The starting design was an antibody Fv modelled against a RinA family phage transcriptional regulator from Clostridia, with its heavy-chain and light-chain loops lying across a helical face of the target.

Target sequence, possibly a single domain: MRLEPGWAVKTLEHYLYNYYDEIRKLHNIKKNIIEASPSQFQEAGGGGINHMSNPTELKGIKLASNKDIIEKEKWLKVVKDVIKNAEIHDKLSGTKYFMLINKKYFDELCEDQICEELHIERATYYVWKREILMMGINLATAIGLIKYDDFLKKSKTDKIKAG

Starting design: VH: EVKLVESGPELKKPGETVKISCKASGFTITDYFMNWVKQAPGKGLKWMGWIYPGYSITTYADDFKGRFAFSLETSASTAYLQINNLKNEDTATYFCARDESPGFGLDYWGQGTTLTVSS VL: DIVMTQAPATLSVTPGDRVSLSCRASQSINKFLYWYQQKSHESPRLLLKYASIPESGIPSRFSGSGSGSDFTLTINSVEPEDVGMYYCQNYYSSPLTFGGGTKLEIK

Modelled complex:
């Protein structure tokens, strides 16, 4: 029985497969916002007392409030931390998680080729893949990308279907 | 402000030991891979390896296994490179550099420590 | 070990020239190639990440291209302050090897 939401695994794998491209997209989005003309945000008439924001502060507020930018940053941070933790795990446990990530998600090799190149059995491949993905799910949950209610909804649905 | 400040120049004789320090400020050193890079006079950059402070995990390039040791003093936010049984070919500038995660690159470098080993 | 080969060893140019520096990996490293600039008597500075993404503060005249095993650093219009050494680095797998470097100098 899976305890994690299926959409979260799909989203995590999207960012794993597209890690470089999503970093580039985020870089370009932020560059376009920062290089845009100073904000046209000005007080409307009507005697407001709070008048001014400096342009740098307004750009900072615009960047911080953009849901798409915030969500991308969080998912990219999750993937960055998965890669870091994979390298650490490999040094501690003698696994090849870091190379599995490279071959599966960056080089997009098929399972048989990955198992051959890493000298692992198919069963080991699936165990390692699941552990890597669970690292990401745990990290995403810790920073609020996955809510506790998402687990509750899936758990209740799974019990109903099984019953 | 992120900064890496290395210890000053060293003049040593063959067979001696040197310990080069790299003091970090502006970031939490235990969140980063601290790399060491050698540059012999007139030569290119040679990656020596890294230390990850959180688990005292080290990786050394083959040419630097044995006489070279990376260590860390987390309370002082300082990484160390120790070279034992110094040889003339150890004459070089040694840089420390940080890496946030594998694949992000060495974004901040120390100023380098020049080591001269001569009889 | 992944061997990084840079060419040419020395590149002599006139300010305003468009120049290209080559870096070749002995096996595919996808896009995990990083470019550094080292001016005389200075520490290296990270220029480009993931073969093509500029680090913060890098002038727009620097660009990178390539994937797999062949990579190029391009300086669209060389300025006098660009003289120095340029290194590529493999970040795909340990050891994180550097290329031998390309010296950029003014004629």
């Amino acid at each position: 029985m899976r305890l994690e939401p299926g959409w979260a695994v799909k989203t995590l794998e999207h960012y794993l497969y597209n890690y470089y491209d999503e970093i580039r997209k985020l870089h370009n989005i932020k560059k376009n916002i920062i290089e845009a003309s100073p904000s046209q945000f000005q007080e409307a008439g009507g005697g407001g007392i709070n008048h001014m924001s400096n342009p740098t502060e307004l750009k900072g507020i615009k960047l911080a409030s953009n849901k798409d930018i915030i969500e991308k940053e969080k998912w990219l941070k999750v993937v960055k931390d998965v890669i870091k933790n994979a390298e650490i795990h490999d040094k501690l446990s003698g696994t090849k998680y870091f190379m599995l990530i490279n071959k599966k998600y960056f080089d997009e090799l098929c399972e048989d080729q990955i198992c051959e190149e890493l000298h692992i059995e198919r069963a080991t491949y699936y165990v390692w893949k699941r552990e890597i993905l669970m690292m990401g799910i745990n990290l995403a949950t810790a920073i609020g990308l996955i809510k506790y209610d998402d687990f509750l909804k899936k758990s209740k649905t799974d019990k109903i279907k099984a019953g | 402000e992120v900064k890496l400040v290395e210890s000053g120049p060293e003049l040593k004789k063959p067979g001696e030991t040197v310990k080069i320090s790299c003091k970090a400020s502006g970031f939490t050193i235990t969140d980063y891979f601290m790399n060491w890079v050698k540059q012999a006079p007139g030569k290119g950059l040679k990656w020596m390896g890294w230390i990850y402070p959180g688990y005292s995990i080290t990786t050394y390039a083959d040419d630097f296994k044995g006489r070279f040791a990376f260590s860390l003093e987390t309370s002082a936010s300082t990484a160390y490179l120790q070279i034992n049984n110094l040889k003339n070919e150890d004459t070089a500038t040694y840089f420390c550099a940080r890496d946030e995660s594998p694949g992000f690159g060495l974004d901040y470098w120390g100023q380098g420590t020049t080591l001269t080993v001569s009889s | 070990d992944i061997v990084m080969t840079q060419a040419p060893a020395t590149l002599s140019v006139t300010p305003g020239d468009r120049v290209s520096l080559s870096c070749r990996a002995s096996q595919s490293i996808n896009k995990f190639l990083y470019w550094y600039q080292q001016k005389s008597h200075e520490s290296p500075r990270l220029l480009l990440k993931y073969a093509s993404i500029p680090e913060s503060g890098i002038p727009s005249r620097f660009s990178g291209s390539g994937s797999g095993s062949d990579f190029t650093l391009t300086i669209n219009s060389v300025e006098p302050e660009d003289v120095g050494m340029y290194y590529c680095q493999n970040y795909y797998s340990s050891p994180l090897t550097f290329g031998g470097g390309t010296k950029l100098e003014i004629k």

Residues are numbered sequentially along each chain, without an antibody numbering scheme. All structures and effects were computed, and none was measured experimentally.

Heavy-chain CDR-H2 covered target K84, E87, I88, K91 and L92, while CDR-H3 reached target Y19, K80 and F98 and formed a salt bridge from its E100 to K80. Light-chain CDR-L2 lay along target Y19, Y20, I23, R24 and H27. CDR-L1 and CDR-L3 met the target around N102, F106 and D107.

## Variant 1: light-chain S52Y

Light-chain S52Y left predicted binding essentially unchanged and was not kept. The CDR-L2 serine had hydrogen-bonded to target Y20, whereas the longer tyrosine bonded to D21 and lay against R24. Light-chain F32 gained contact with target Y20, but light-chain Y50 lost Y19, suggesting an even exchange.

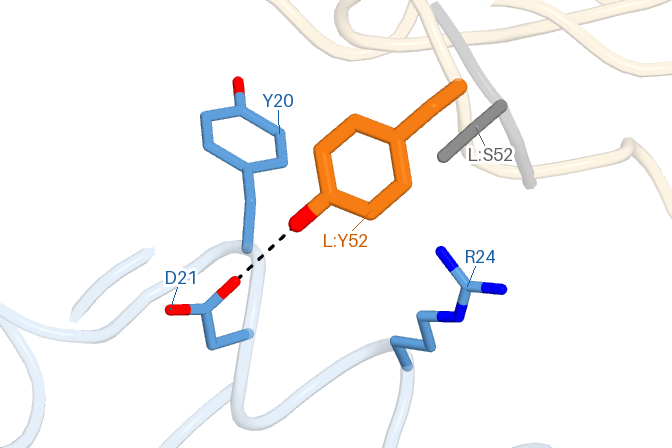
Light-chain S52Y near target Y20, D21 and R24, with the old side chain in gray, the new one in orange and target residues in blue. Dashes in these pictures mark polar contacts in a single prediction; the text follows the consensus of the predictions, so the two can differ.

## Variant 2: heavy-chain Y52K

Predicted affinity fell sharply with heavy-chain Y52K, which was discarded. The CDR-H2 tyrosine had rested against target K84 and I88. The variant could not be placed reliably, so its contacts were unknown, but losing a broad ring and bringing positive charge near K84 were both plausible costs.

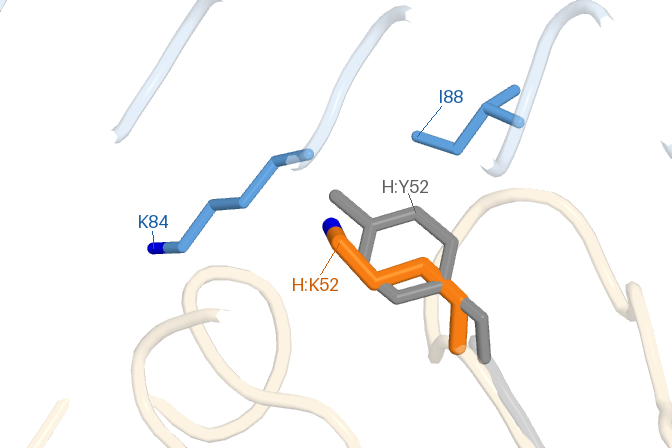
Heavy-chain Y52K with target K84 and I88.

## Variant 3: heavy-chain D31K and light-chain L96Y

Heavy-chain D31K with light-chain L96Y improved predicted binding, giving a new best design so far. In CDR-H1, both residues at position 31 hydrogen-bonded to target K84 through their backbone, so that contact survived the charge reversal. In CDR-L3, the leucine had made no lasting contact, whereas the tyrosine hydroxyl could reach target E87 and formed a hydrogen bond. Heavy-chain W50 lost contact with target K91. The new bond was a plausible source of the gain, although neither mutation was tested alone.

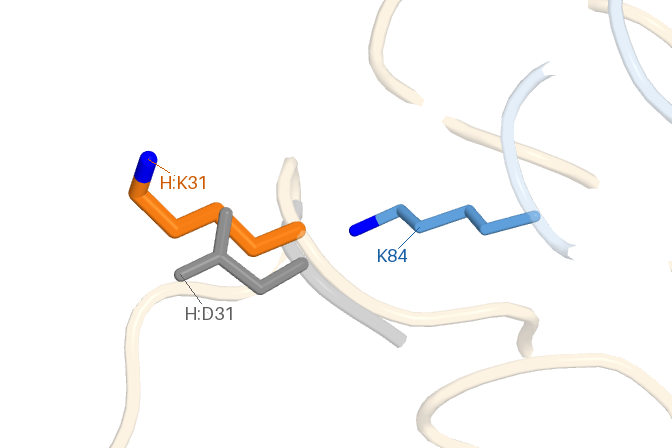
Heavy-chain D31K with target K84.

## Variant 4: heavy-chain E100D and light-chain Y50R

The combination of heavy-chain E100D and light-chain Y50R came out far behind in the prediction and was dropped. The shorter acid kept the salt bridge to target K80 and added one to K84. The CDR-L2 tyrosine, however, had hydrogen-bonded to target Y19 and covered Y19, Y20 and I23, while arginine touched only Y20. Light-chain K31 and S52 also lost target Y20, and heavy-chain W50 lost E87. An extra salt bridge apparently could not offset the poorer coverage of this largely aromatic patch.

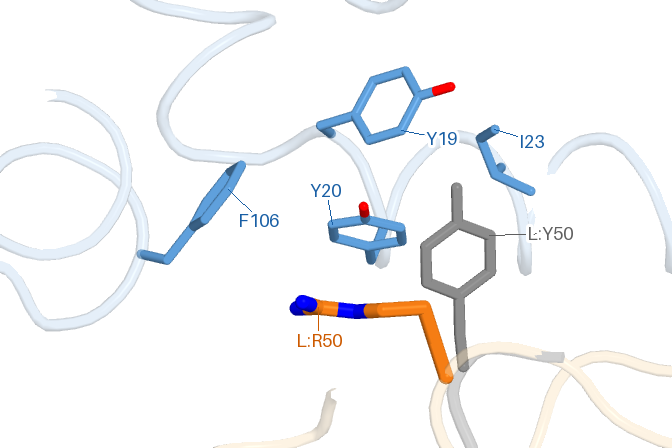
Light-chain Y50R with target Y19, Y20, I23 and F106.

## Variant 5: heavy-chain Y52V

Heavy-chain Y52V was expected to be a weaker binder and was not retained. Valine preserved the tyrosine's contact with target I88 but no longer reached K84. Together with the lysine result, this suggested that the position benefited from a broad side chain spanning both I88 and the hydrocarbon stem of K84.

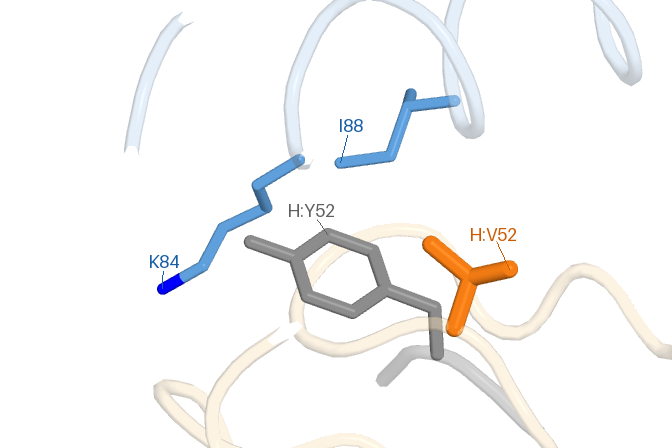
Heavy-chain Y52V with target K84 and I88.

## Variant 6: heavy-chain S101K and F104I

Pairing heavy-chain S101K with F104I greatly reduced predicted binding, and both were discarded. In CDR-H3, the serine had hydrogen-bonded to the backbone of target K80 and K84, and the phenylalanine had lain against Y19 and K80. No dependable model of the complex emerged. A long, positive side chain among target lysines, the loss of the ring, or both could have been responsible.

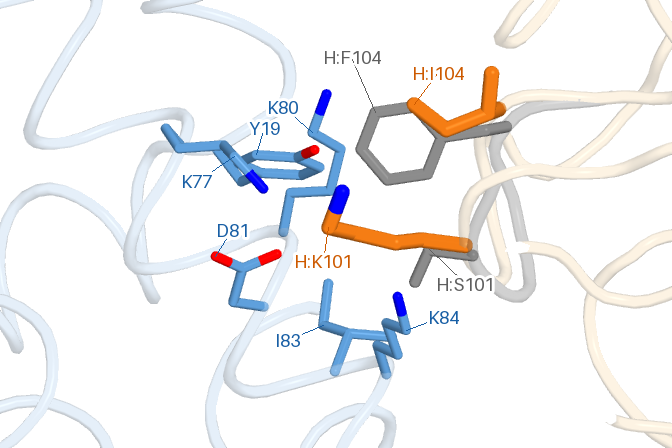
Heavy-chain S101K and F104I, laid onto the earlier design's pose, with target Y19, K77, K80, D81, I83 and K84.

## Variant 7: heavy-chain F104L and light-chain K31Y

With heavy-chain F104L and light-chain K31Y, predicted affinity decreased steeply, and the pair was set aside. The phenylalanine had contacted target Y19 and K80, and the CDR-L1 lysine had contacted Y20. The variant's binding geometry was too uncertain to interpret. Both aliphatic replacements of F104 had now fared poorly, hinting at a need for the ring, but each had come with a second mutation.

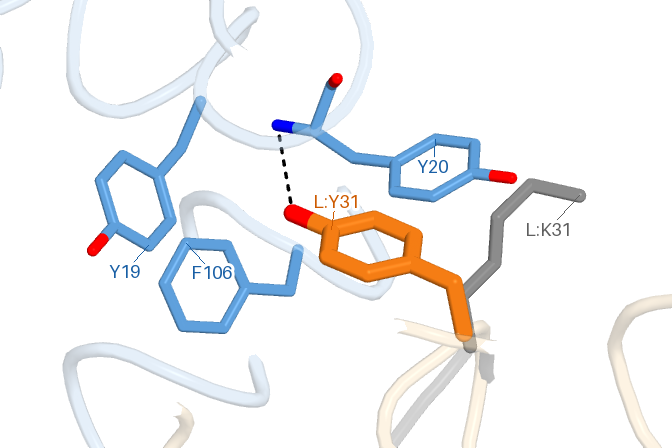
Light-chain K31Y with target Y19, Y20 and F106.

## Variant 8: heavy-chain T58Y and P102Q

Heavy-chain T58Y and P102Q together reduced predicted binding and were not carried forward. Position 58 in CDR-H2 lost its backbone hydrogen bond to target K91. In CDR-H3, proline had touched target E87 and F98, whereas glutamine kept only E87. Heavy-chain F33 also lost target K84 and I88, and heavy-chain W50 traded E87 for K91. Removing the rigid, nonpolar proline may have loosened the loop, though its share of the loss was not isolated.

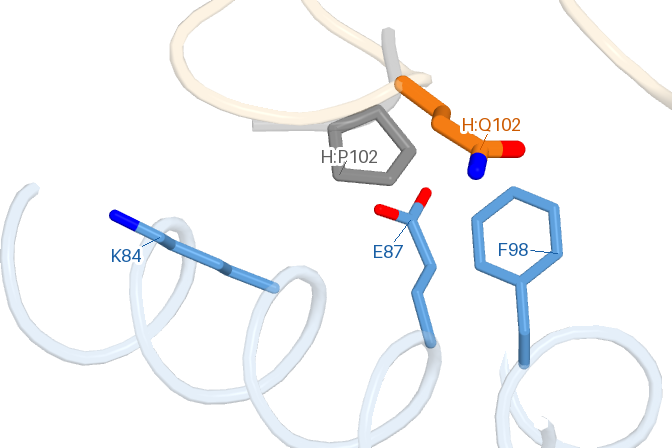
Heavy-chain P102Q with target K84, E87 and F98.

## Variant 9: heavy-chain I57F and light-chain F32W

A much weaker binder was expected from heavy-chain I57F with light-chain F32W, so neither was kept. The CDR-H2 isoleucine had fitted against target I88, K91 and L92, but phenylalanine missed I88. In CDR-L1, tryptophan contacted only target F106, as phenylalanine had. Heavy-chain F33 and W50 lost target I88 and E87 respectively, and light-chain Y92 lost its bond to N102. The added bulk may have displaced neighbouring residues without covering more of the target.

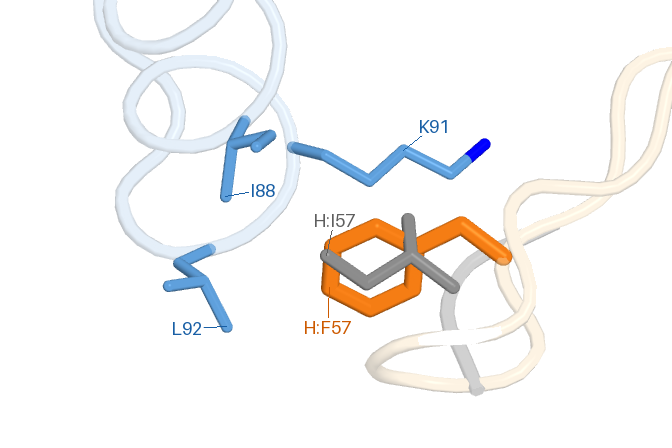
Heavy-chain I57F with target I88, K91 and L92.

## Variant 10: heavy-chain T58D and light-chain I53A

Predicted affinity fell when heavy-chain T58D was combined with light-chain I53A, and the variant was dropped. Aspartate preserved the backbone hydrogen bond to target K91. The CDR-L2 isoleucine had touched target Y20, I23, R24 and H27, none of which alanine held. Light-chain S52 also lost its bond to target Y20. The missing nonpolar surface was the likelier explanation, although the mutations were not separated.

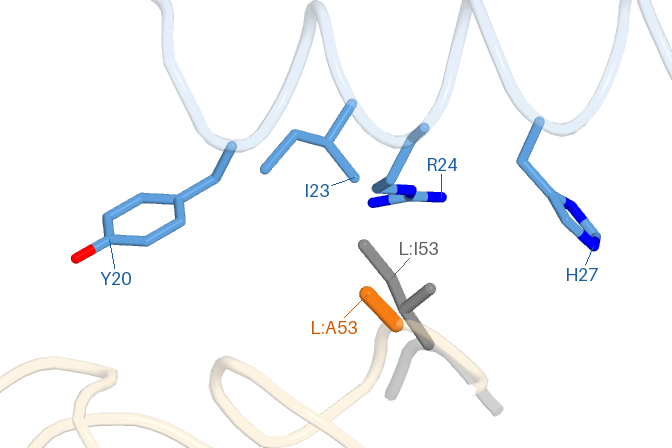
Light-chain I53A with target Y20, I23, R24 and H27.

## Variant 11: heavy-chain E100K and light-chain S52T

Heavy-chain E100K plus light-chain S52T finished far behind in the prediction and was discarded. The glutamate had formed the salt bridge to target K80, and the serine had hydrogen-bonded to Y20. The variant's position on the target remained unresolved. Because light-chain position 52 had tolerated tyrosine, repulsion between the new lysine and target K80 seemed the more probable cause.

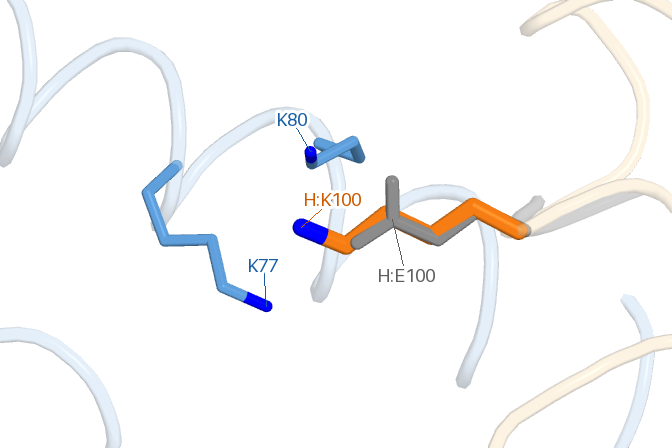
Heavy-chain E100K, laid onto the earlier design's pose, with target K77 and K80.

## Variant 12: heavy-chain G103A and light-chain Y91K

Predicted affinity rose with heavy-chain G103A and light-chain Y91K, and this variant became the best design so far. The CDR-H3 glycine had made no persistent contact, and alanine only grazed target I83. Tyrosine and lysine at the CDR-L3 position both just brushed target F98. Heavy-chain S101 lost its bond to the target K80 backbone, and heavy-chain E100 came near the like-charged D81. These contacts did not explain the gain, though alanine may have stiffened the loop.

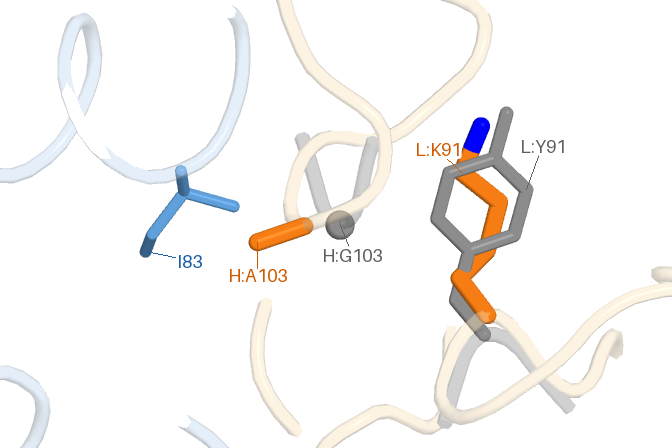
Heavy-chain G103A and light-chain Y91K with target I83.

## Variant 13: heavy-chain T59H

Heavy-chain T59H made no appreciable difference to predicted binding and was not adopted. In this background, threonine and histidine at this CDR-H2 position each made only marginal contact with target K91. Heavy-chain Y52 gained a hydrogen bond to target K84 without evident benefit.

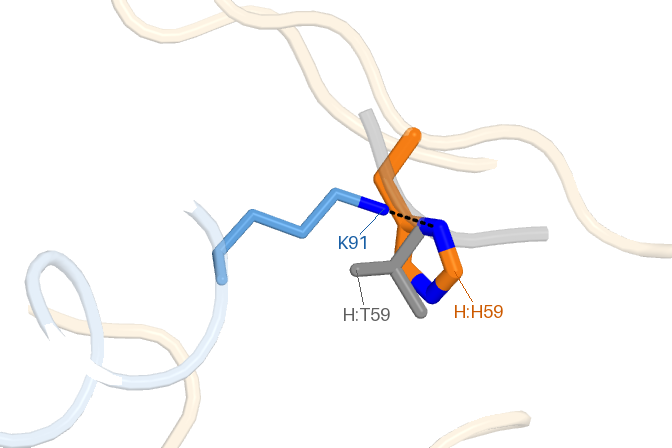
Heavy-chain T59H with target K91.

## Variant 14: heavy-chain T58V

Predicted affinity held steady with heavy-chain T58V, so threonine remained. The hydrogen bond to target K91 came from the backbone and survived replacement of the hydroxyl by a methyl group. Heavy-chain Y52 gained a bond to target K84, while heavy-chain Y55 lost I88 and L92, changes that may have offset each other.

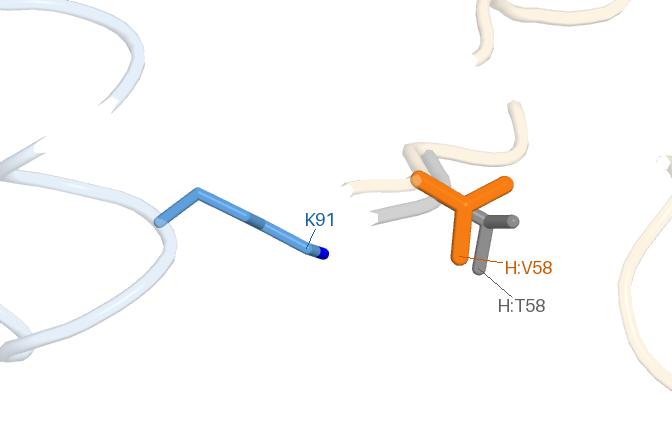
Heavy-chain T58V with target K91.

## Variant 15: light-chain Y92P

Light-chain Y92P decreased predicted affinity and was not kept. The CDR-L3 tyrosine had lain against target M99 and N102, hydrogen-bonding to N102 through its backbone and to D107 through its side chain. Proline, which has neither a hydroxyl nor a backbone amide hydrogen, touched only F98. Losing both bonds and the ring's surface probably accounted for the decline.

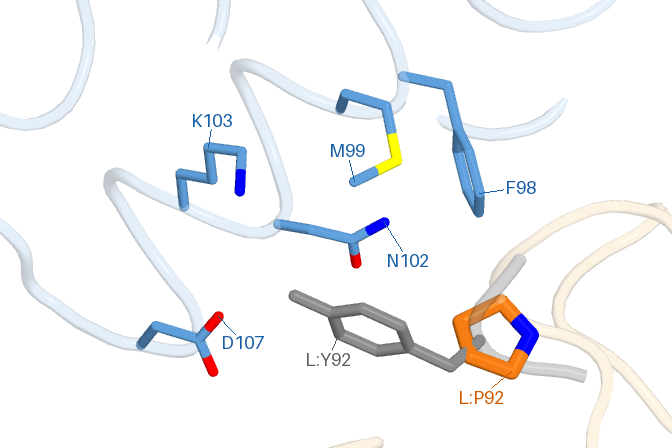
Light-chain Y92P with target F98, M99, N102, K103 and D107.

## Variant 16: light-chain F32Q

Light-chain F32Q came out ahead in the prediction and became the best design so far. Phenylalanine had contacted only target F106, whereas glutamine lay against Y20 and hydrogen-bonded to both Y20 and N102. Its amide, able to donate and accept hydrogen bonds, appeared well suited to bridging these residues. The gain came despite lost contacts from light-chain N30 to target F106, Y50 to Y19, and S52 to Y20.

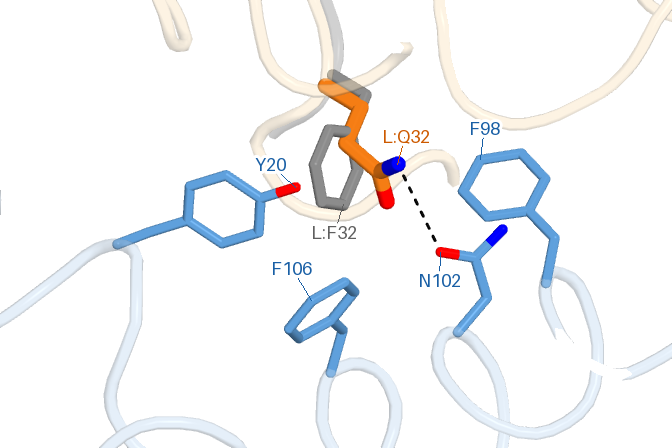
Light-chain F32Q with target Y20, F98, N102 and F106.

## Variant 17: heavy-chain K31D and G54K

Heavy-chain K31D with G54K left predicted binding about the same and was not adopted. Restoring aspartate preserved the backbone bond to target K84, and neither glycine nor lysine at CDR-H2 position 54 engaged the target consistently. Heavy-chain S101 gained contact with target K80. The result suggested that charge at position 31 mattered little, pointing indirectly to light-chain L96Y for the gain in variant 3.

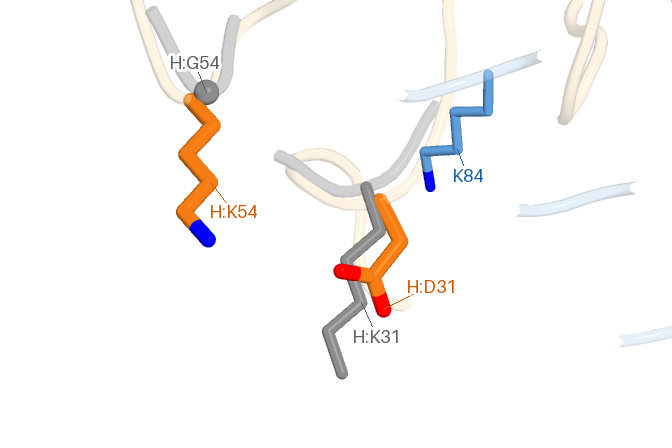
Heavy-chain K31D and G54K with target K84.

## The final design and the target's preferences

Variant 16 was the best overall, carrying heavy-chain D31K and G103A and light-chain F32Q, Y91K and L96Y. It was expected to be a much stronger binder than the starting design, and its interface was modelled with confidence.

Final design: VH: EVKLVESGPELKKPGETVKISCKASGFTITKYFMNWVKQAPGKGLKWMGWIYPGYSITTYADDFKGRFAFSLETSASTAYLQINNLKNEDTATYFCARDESPAFGLDYWGQGTTLTVSS VL: DIVMTQAPATLSVTPGDRVSLSCRASQSINKQLYWYQQKSHESPRLLLKYASIPESGIPSRFSGSGSGSDFTLTINSVEPEDVGMYYCQNKYSSPYTFGGGTKLEIK

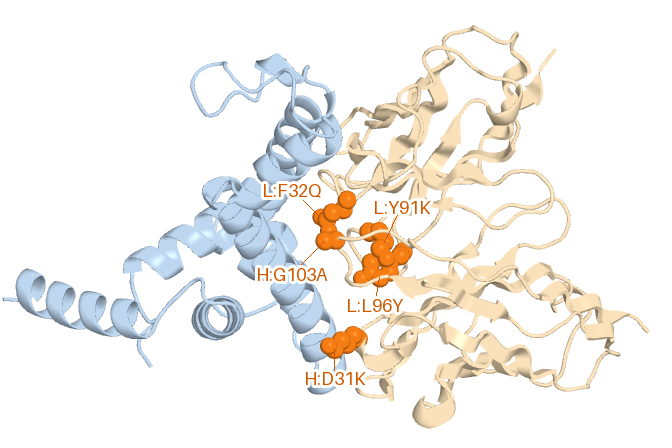
The whole final complex, with the target in pale blue, the binder in pale orange and side chains that differ from the start as orange spheres.

On the heavy chain, the predictions favored a broad aromatic residue at position 52, spanning target K84 and I88. Paired mutations gave less direct support for isoleucine at 57 against target I88, an acid at 100 facing K80, and the original S101, P102 and F104. Positions 31, 54, 58 and 59 tolerated some substitution.

On the light chain, the predictions favored glutamine at 32, bridging target Y20 and N102, and tyrosine at 92, bonding to N102 and D107. Paired mutations also pointed to tyrosine at 96 for target E87, and to Y50 and I53 for covering the helix from target Y20 to H27.

Overall, the predictions favored keeping close nonpolar coverage while placing hydrogen-bonding groups within reach of target Y20, E87 and N102. They argued against lysines directly facing target K80 or K84, against shrinking side chains that spanned several target residues, and against bulk that added no new contact.